# Side-chain replacements in a nanobody against McrB

A glycine with an exposed backbone sits between an isoleucine and a glutamate in a loop of the target, the bacterial mitomycin resistance protein McrB. All structures and binding changes described here come from computer prediction rather than laboratory measurement.

Target: MKKAAIAAQALHLQQIPNIGPAMVKDFHLLGIRQCTDLIGENPYALYERLCELTATRHDPCVIDTFISAVRFMEGAPARPWWHYTEERKKTLSLRGK

Starting nanobody: QVQLQESGGGLVQAGGSLRLSCAASGTGFSINKMGWYRQAPGKEREFVAAIVDDGRTFYADSVKGRFTISRDNAKNTVYLQMNSLKPEDTAVYYCAVQVLSRRSLRLIDYWGQGTQVTVSS

Here is the predicted structure of the unmutated complex.
Amino acid sequence: MKKAAIAAQALHLQQIPNIGPAMVKDFHLLGIRQCTDLIGENPYALYERLCELTATRHDPCVIDTFISAVRFMEGAPARPWWHYTEERKKTLSLRGK
Amino acid sequence: QVQLQESGGGLVQAGGSLRLSCAASGTGFSINKMGWYRQAPGKEREFVAAIVDDGRTFYADSVKGRFTISRDNAKNTVYLQMNSLKPEDTAVYYCAVQVLSRRSLRLIDYWGQGTQVTVSS
Repeated sequence: MKKAAIAAQALHLQQIPNIGPAMVKDFHLLGIRQCTDLIGENPYALYERLCELTATRHDPCVIDTFISAVRFMEGAPARPWWHYTEERKKTLSLRGK
Repeated sequence: QVQLQESGGGLVQAGGSLRLSCAASGTGFSINKMGWYRQAPGKEREFVAAIVDDGRTFYADSVKGRFTISRDNAKNTVYLQMNSLKPEDTAVYYCAVQVLSRRSLRLIDYWGQGTQVTVSS
């Protein structure tokens, strides 16, 4: 599926950079059905709710993918999900204390 | 359940202004985000603006600088101030309210009935 270059071109969830079919299913579990549902969301809260809904502790890179999707829909350039890994690790370290 | 009451639409000449409002009522909900979408005849519904519960605002590029979204939390009411209106702004405008269900942990979207905005040249 062709990926959107900017948020305005994203008509379907799978057009969002880094978002494949498995992540679309996760979005649907969370109640995210259209791309603009992601605007303003907290990626860390999405992750915690996904873990609760699935009774599974998911790989932390799922958080990075959520950050990527939210930021892209809010106007950030397309970036690979690992661009956000260090931000996520820092954020979780500060919250864990 | 959430019920939405929209108002403020109408006919206006290009360059004019309108203010839309949408009051959310009901019990047992916490509003995560409020916003506006629009749909012109023969076109897909498009995002216009949103305000999240922490006060951040987001706008479609086509309305930035002309439209302002705001919220009165005490009244659970969202407003869209539309200035410098253009004929291409003609559409049915829908209020959208997103809640987080504490029971299901899912986001749930509620939609208004829509209000017509017509901008004549």

Numbering runs sequentially along each chain, without an antibody scheme. Initially, the nanobody's CDR1, CDR2 and framework meet McrB around that glycine, Gly40, while CDR3 reaches McrB's Leu30, Arg49 and Leu53. Every replacement is in the nanobody, and each mutant is built on and compared with the incumbent, the best design so far.

Mutant 1. With aspartate 53 to arginine in CDR2 and aspartate 109 to lysine in CDR3, the interface is predicted to bind better. Position 53 has no lasting contact before or after. Asp109 lies near McrB's like-charged Asp37, whereas Lys109 forms a salt bridge with it and hydrogen-bonds to McrB's Gln34. Turning repulsion into attraction plausibly helps, though neither replacement is tested alone. This becomes the incumbent.

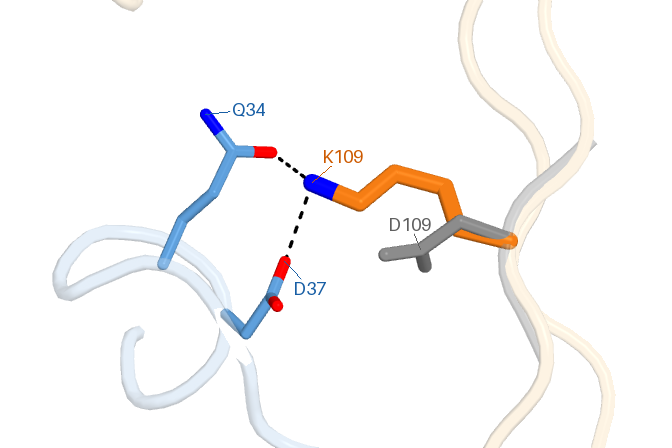
Aspartate 109 to lysine beside McrB's Gln34 and Asp37, with the old side chain gray, the new one orange and target residues blue. Here and below, any dashes link polar atoms that lie close in one sampled model; a bond that most other predictions lack is treated as absent in the text.

Mutant 2. For predicted binding, leucine 100 to valine with leucine 107 to isoleucine, both in CDR3, is about neutral. Val100 still rests against McrB's Arg49. Ile107 keeps the backbone hydrogen bond to McrB's Leu30 and also touches its Glu41, which loses a hydrogen bond from the nanobody's Asn32. Similar aliphatic side chains apparently do similar work. The incumbent stays.

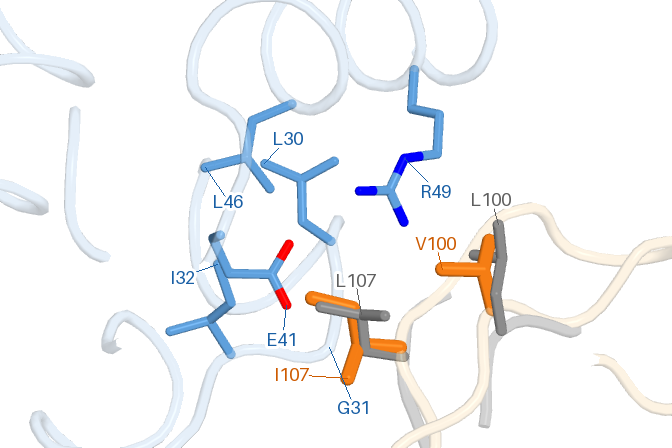
Leucine 107 to isoleucine and leucine 100 to valine near McrB's Leu30, Glu41 and Arg49.

Mutant 3. If arginine 56 to threonine in CDR2 is introduced with leucine 100 to aspartate and arginine 106 to phenylalanine in CDR3, the predicted verdict is severe impairment. Thr56 loses the hydrogen bond to McrB's Gly40 backbone, and Asp100 only grazes McrB's Arg49. Phe106 still lies against McrB's Leu29 and Leu30 but cannot hydrogen-bond to the Leu29 backbone as arginine does. Any of these losses could contribute, and the mutant is dropped.

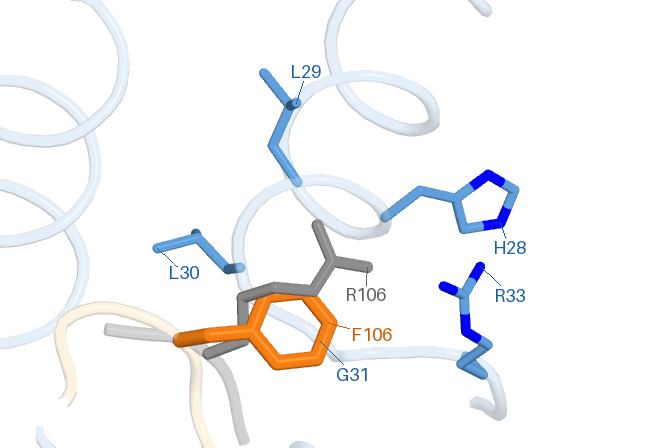
Arginine 106 to phenylalanine beside McrB's Leu29, Leu30 and Gly31.

Mutant 4. Here is what arginine 56 to aspartate with leucine 100 to threonine does: it sharply lowers predicted affinity. Thr100 preserves the contact with McrB's Arg49, but the short, acidic Asp56 no longer reaches McrB's Gly40 or holds any other contact. Suspicion therefore falls mainly on position 56. The incumbent stays.

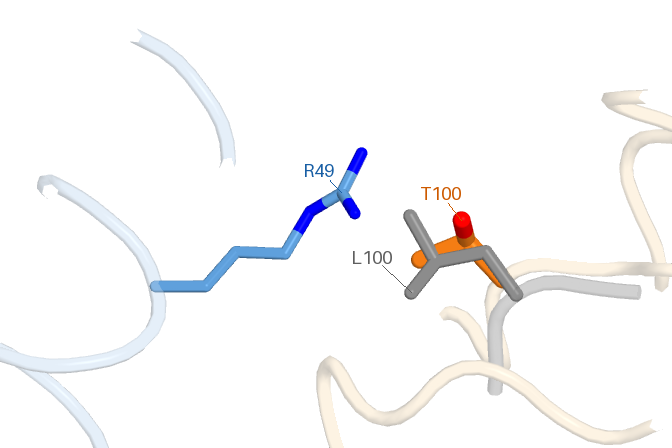
Leucine 100 to threonine beside McrB's Arg49.

Mutant 5. The predicted effect of lysine 33 to phenylalanine, in CDR1, is much weaker binding. Lys33 hydrogen-bonds to the backbone of McrB's Thr36, Asp37 and Ile39, whose carbonyl oxygens suit an ammonium group. Phe33 merely leans on Ile39, and the nanobody's Arg56 and Phe58 lose their hold on McrB's Gly40. The lysine appears to anchor this region, and it stays.

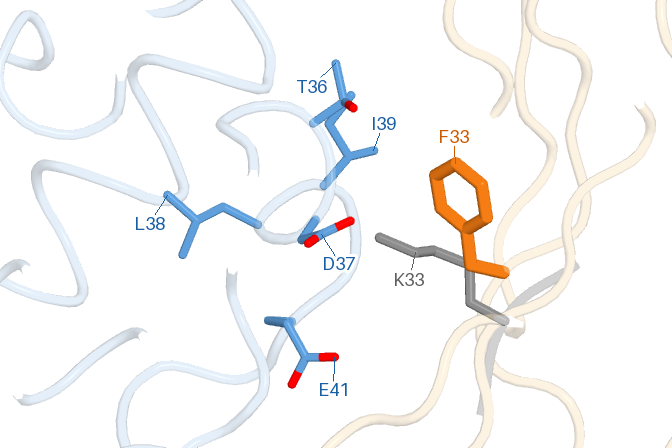
Lysine 33 to phenylalanine beside McrB's Thr36, Asp37 and Ile39.

Mutant 6. For the glutamine 98 to aspartate mutant, in CDR3, the modelled interface binds better. Gln98 only brushes McrB's Asp37 and Glu41, while Asp98 puts a like charge near Asp37. McrB's Gln34 gains a hydrogen bond from the nanobody's Tyr37 and loses one from Lys109. These contacts do not explain the gain. This becomes the incumbent.

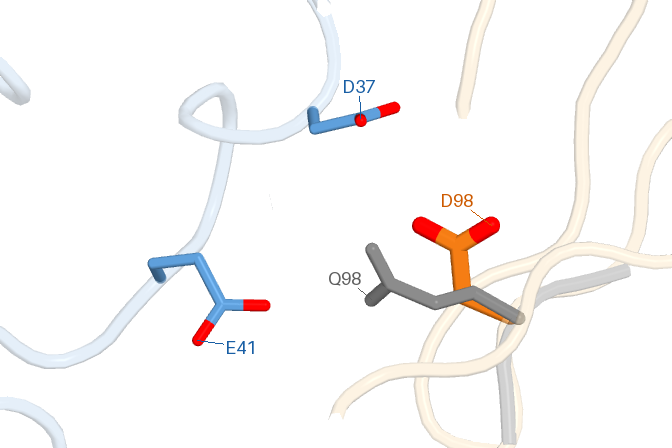
Glutamine 98 to aspartate near McrB's Asp37 and Glu41.

Mutant 7. For binding to McrB, combining arginine 102 to proline, serine 104 to glycine and arginine 106 to isoleucine in CDR3 is predicted to be beneficial. Position 102 has no lasting contact either way, and position 104 shifts from grazing McrB's Leu53 to grazing its Arg49. Ile106 gives up arginine's contacts with McrB's Leu29 and Leu30 to nestle against Leu53, while the nanobody's Leu100 eases off Arg49. The hydrophobic pairing may help, as may a reshaped loop, but the credit cannot be divided. All three replacements enter the incumbent.

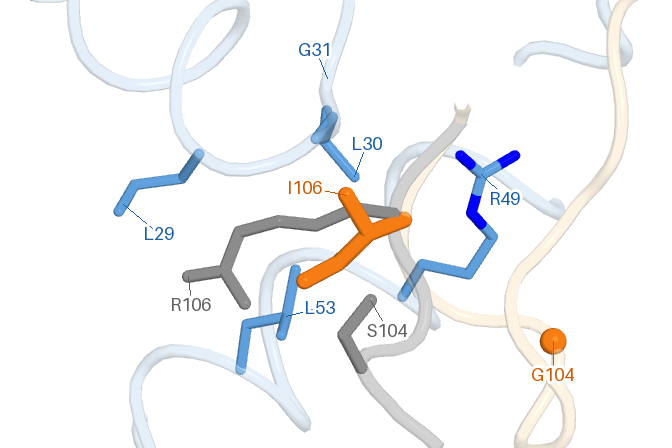
Arginine 106 to isoleucine and serine 104 to glycine near McrB's Leu29, Leu30, Arg49 and Leu53.

Mutant 8. If arginine 56 to tyrosine and phenylalanine 58 to isoleucine are introduced in CDR2, the computed verdict is a large impairment. In this incumbent, Arg56 both hydrogen-bonds to McrB's Gly40 and forms a salt bridge with its Glu74, and Tyr56 does neither. Phe58 covers McrB's Ile39, Gly40 and Glu74, but Ile58 reaches only Ile39. Losing both the charge and the broad ring is probably costly. The incumbent stays.

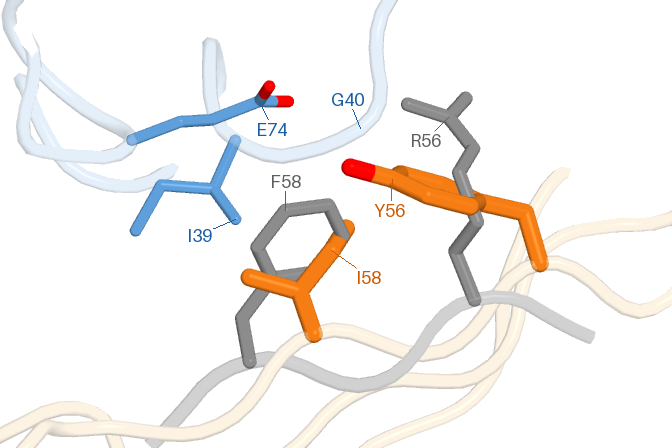
Phenylalanine 58 to isoleucine and arginine 56 to tyrosine beside McrB's Ile39, Gly40 and Glu74.

Mutant 9. Here is what valine 52 to asparagine, in CDR2, does: it leaves predicted affinity about unchanged. Val52 sits against McrB's Gly40, whereas Asn52 hydrogen-bonds to its backbone. The nanobody's Arg56 loses its own bond to that glycine, so one partner seems simply to substitute for another. Valine stays.

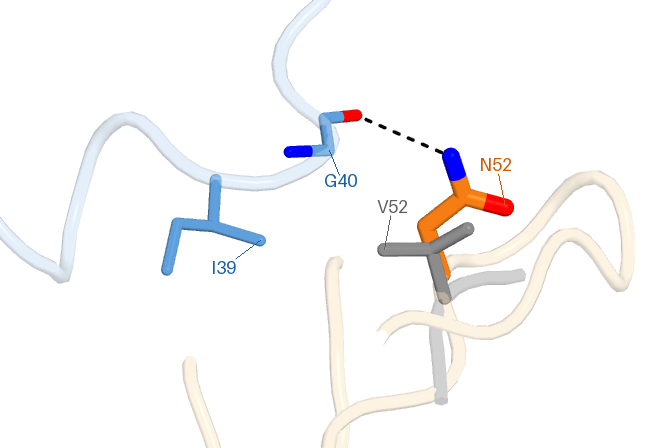
Valine 52 to asparagine beside McrB's Ile39 and Gly40.

Mutant 10. The expected effect of valine 52 to asparagine together with arginine 103 to glutamine, in CDR3, is binding neither appreciably stronger nor weaker. The exchange at McrB's Gly40 recurs, and Gln103 gives up arginine's salt bridge with McrB's Glu52. Since Asn52 alone changes little, that bridge appears dispensable. The incumbent stays.

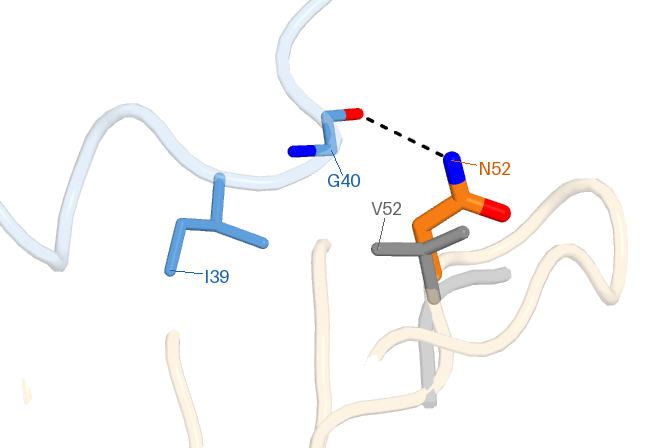
Valine 52 to asparagine with McrB's Ile39 and Gly40.

Mutant 11. With arginine 56 to leucine and leucine 107 to aspartate, the interface is predicted to bind far worse. No reliable binding arrangement emerges, so the new contacts are unknown. Leucine cannot supply Arg56's polar bonds to McrB's Gly40 and Glu74, and aspartate would bring charge to where Leu107 lies against McrB's Gly31. Either could be responsible, and neither is kept.

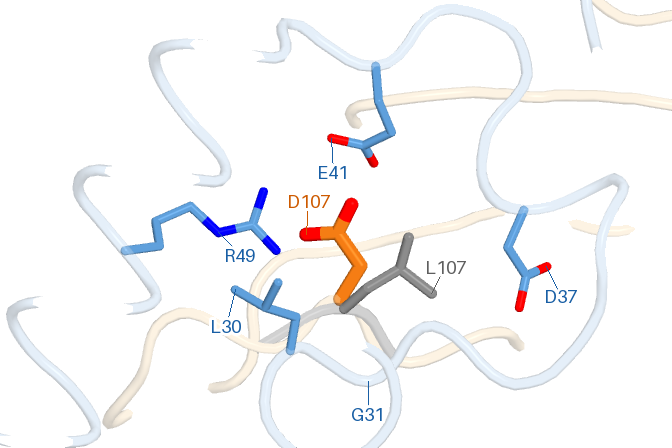
Leucine 107 to aspartate, overlaid on the incumbent's pose, near McrB's Leu30, Gly31 and Glu41.

Mutant 12. For predicted binding, phenylalanine 58 to arginine is very harmful. The mutant cannot be placed on McrB with confidence. Arginine might seem a good match for McrB's Glu74, but it removes the ring that also covers McrB's Ile39 and Gly40. That flat, nonpolar surface is probably what the position needs, and Phe58 stays.

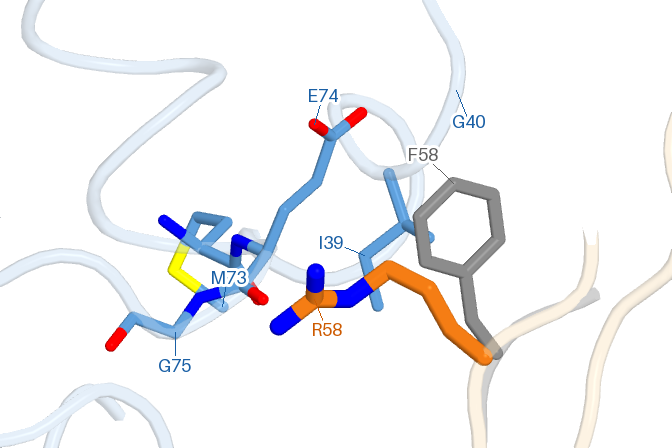
Phenylalanine 58 to arginine, overlaid on the incumbent's pose, near McrB's Ile39, Gly40 and Glu74.

Mutant 13. If leucine 100 to tyrosine is introduced, the predicted verdict is essentially no change. Leu100 now only skims McrB's Arg49, while Tyr100 lies against and hydrogen-bonds to both that arginine and McrB's Glu41. The added contacts bring no evident benefit, perhaps because these charged side chains are already well served by water. The incumbent stays.

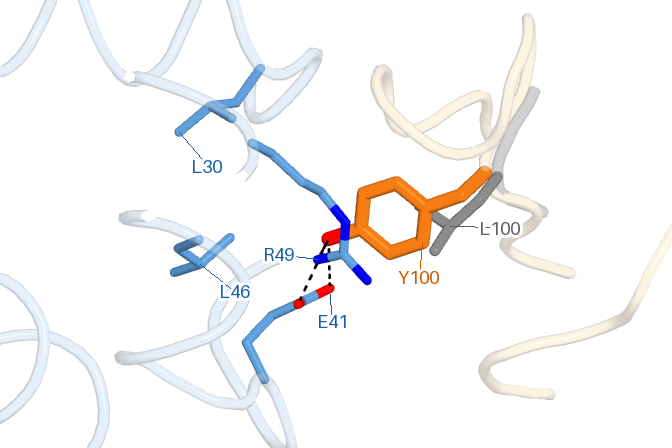
Leucine 100 to tyrosine beside McrB's Glu41 and Arg49.

Mutant 14. Here is what leucine 105 to isoleucine, isoleucine 106 to leucine and leucine 107 to phenylalanine do in CDR3: they greatly lower predicted affinity. Ile105 keeps leucine's contacts with McrB's Glu52 and Leu53 but loses those with its Arg49, including a backbone hydrogen bond. Leu106 adds a contact with McrB's Leu30, and Phe107 moves from McrB's Gly31 to its Glu41, Leu46 and Arg49. All remain hydrophobic, suggesting that shape matters here. The mutant is dropped.

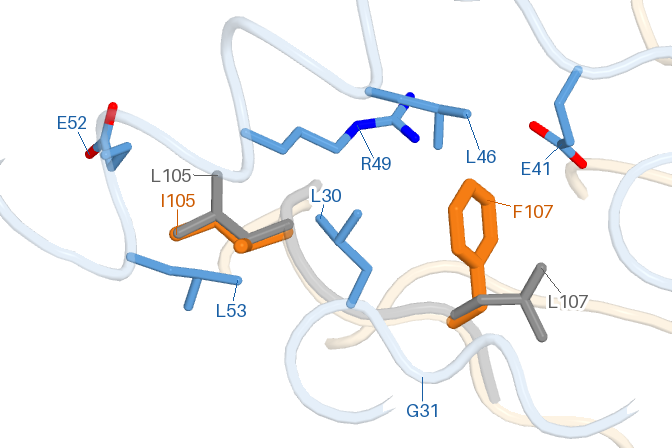
Leucine 107 to phenylalanine and leucine 105 to isoleucine near McrB's Leu30, Arg49 and Leu53.

Mutant 15. The likely effect of leucine 105 to tryptophan, leucine 107 to histidine and lysine 109 to histidine is that predicted binding gets far weaker. Trp105 covers the same target residues as leucine but loses the backbone hydrogen bond to McrB's Arg49, which His107 now hydrogen-bonds to. His109 trades the salt bridge with McrB's Asp37 for hydrogen bonds to that aspartate and McrB's Gly31. Bulkier rings and the lost charge may both contribute. The incumbent stays.

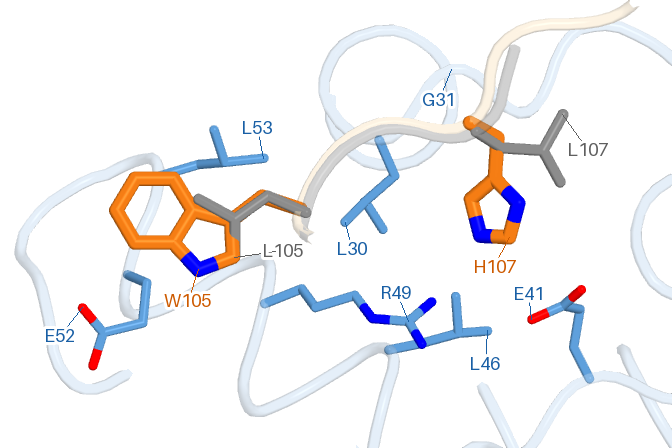
Leucine 107 to histidine and leucine 105 to tryptophan near McrB's Gly31, Arg49 and Leu53.

Mutant 16. For the leucine 105 to glutamate and isoleucine 106 to aspartate mutant, the interface is expected to bind much worse. The prediction settles on no dependable pose. Both original side chains rest on McrB's Leu53, and acids would presumably suit neither that greasy surface nor McrB's neighboring Glu52. Neither replacement is kept.

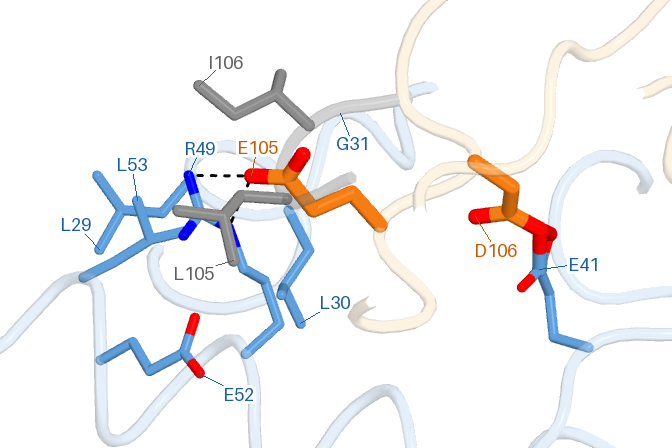
Leucine 105 to glutamate and isoleucine 106 to aspartate near McrB's Arg49, Glu52 and Leu53.

The best design overall is mutant 7, carrying Arg53, Asp98, Pro102, Gly104, Ile106 and Lys109. It is predicted to bind far better than the starting nanobody, with a confidently modelled interface.

Final nanobody: QVQLQESGGGLVQAGGSLRLSCAASGTGFSINKMGWYRQAPGKEREFVAAIVRDGRTFYADSVKGRFTISRDNAKNTVYLQMNSLKPEDTAVYYCAVDVLSPRGLILIKYWGQGTQVTVSS

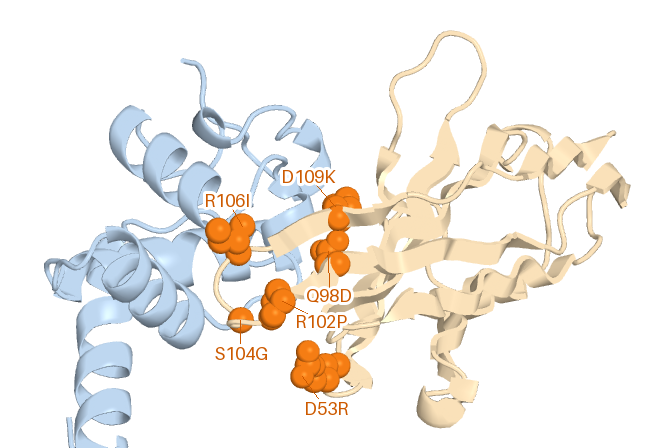
The whole final complex, with McrB pale blue, the nanobody pale orange and side chains that differ from the start as orange spheres.

Around McrB's Gly40 loop, the predictions favor a nanobody with lysine at 33 to bond to the backbone and phenylalanine at 58 to cover Ile39 and Gly40. They also favor arginine at 56, facing McrB's Glu74: every mutant lacking it fares far worse, although each carries other replacements. In CDR3 they favor aliphatic side chains at 105 to 107, with Leu105 and Ile106 on McrB's Leu53, and a positive charge at 109 opposite McrB's Asp37. Asp98 is preferred to glutamine for reasons that remain unclear.

Nanobody positions 52, 100 and 103 tolerate some variation, without predicted gain. The changes to avoid are removing the positive charge at 33 or 56, removing the ring at 58, and loading 105 to 107 with acids or combinations of bulkier and differently branched side chains.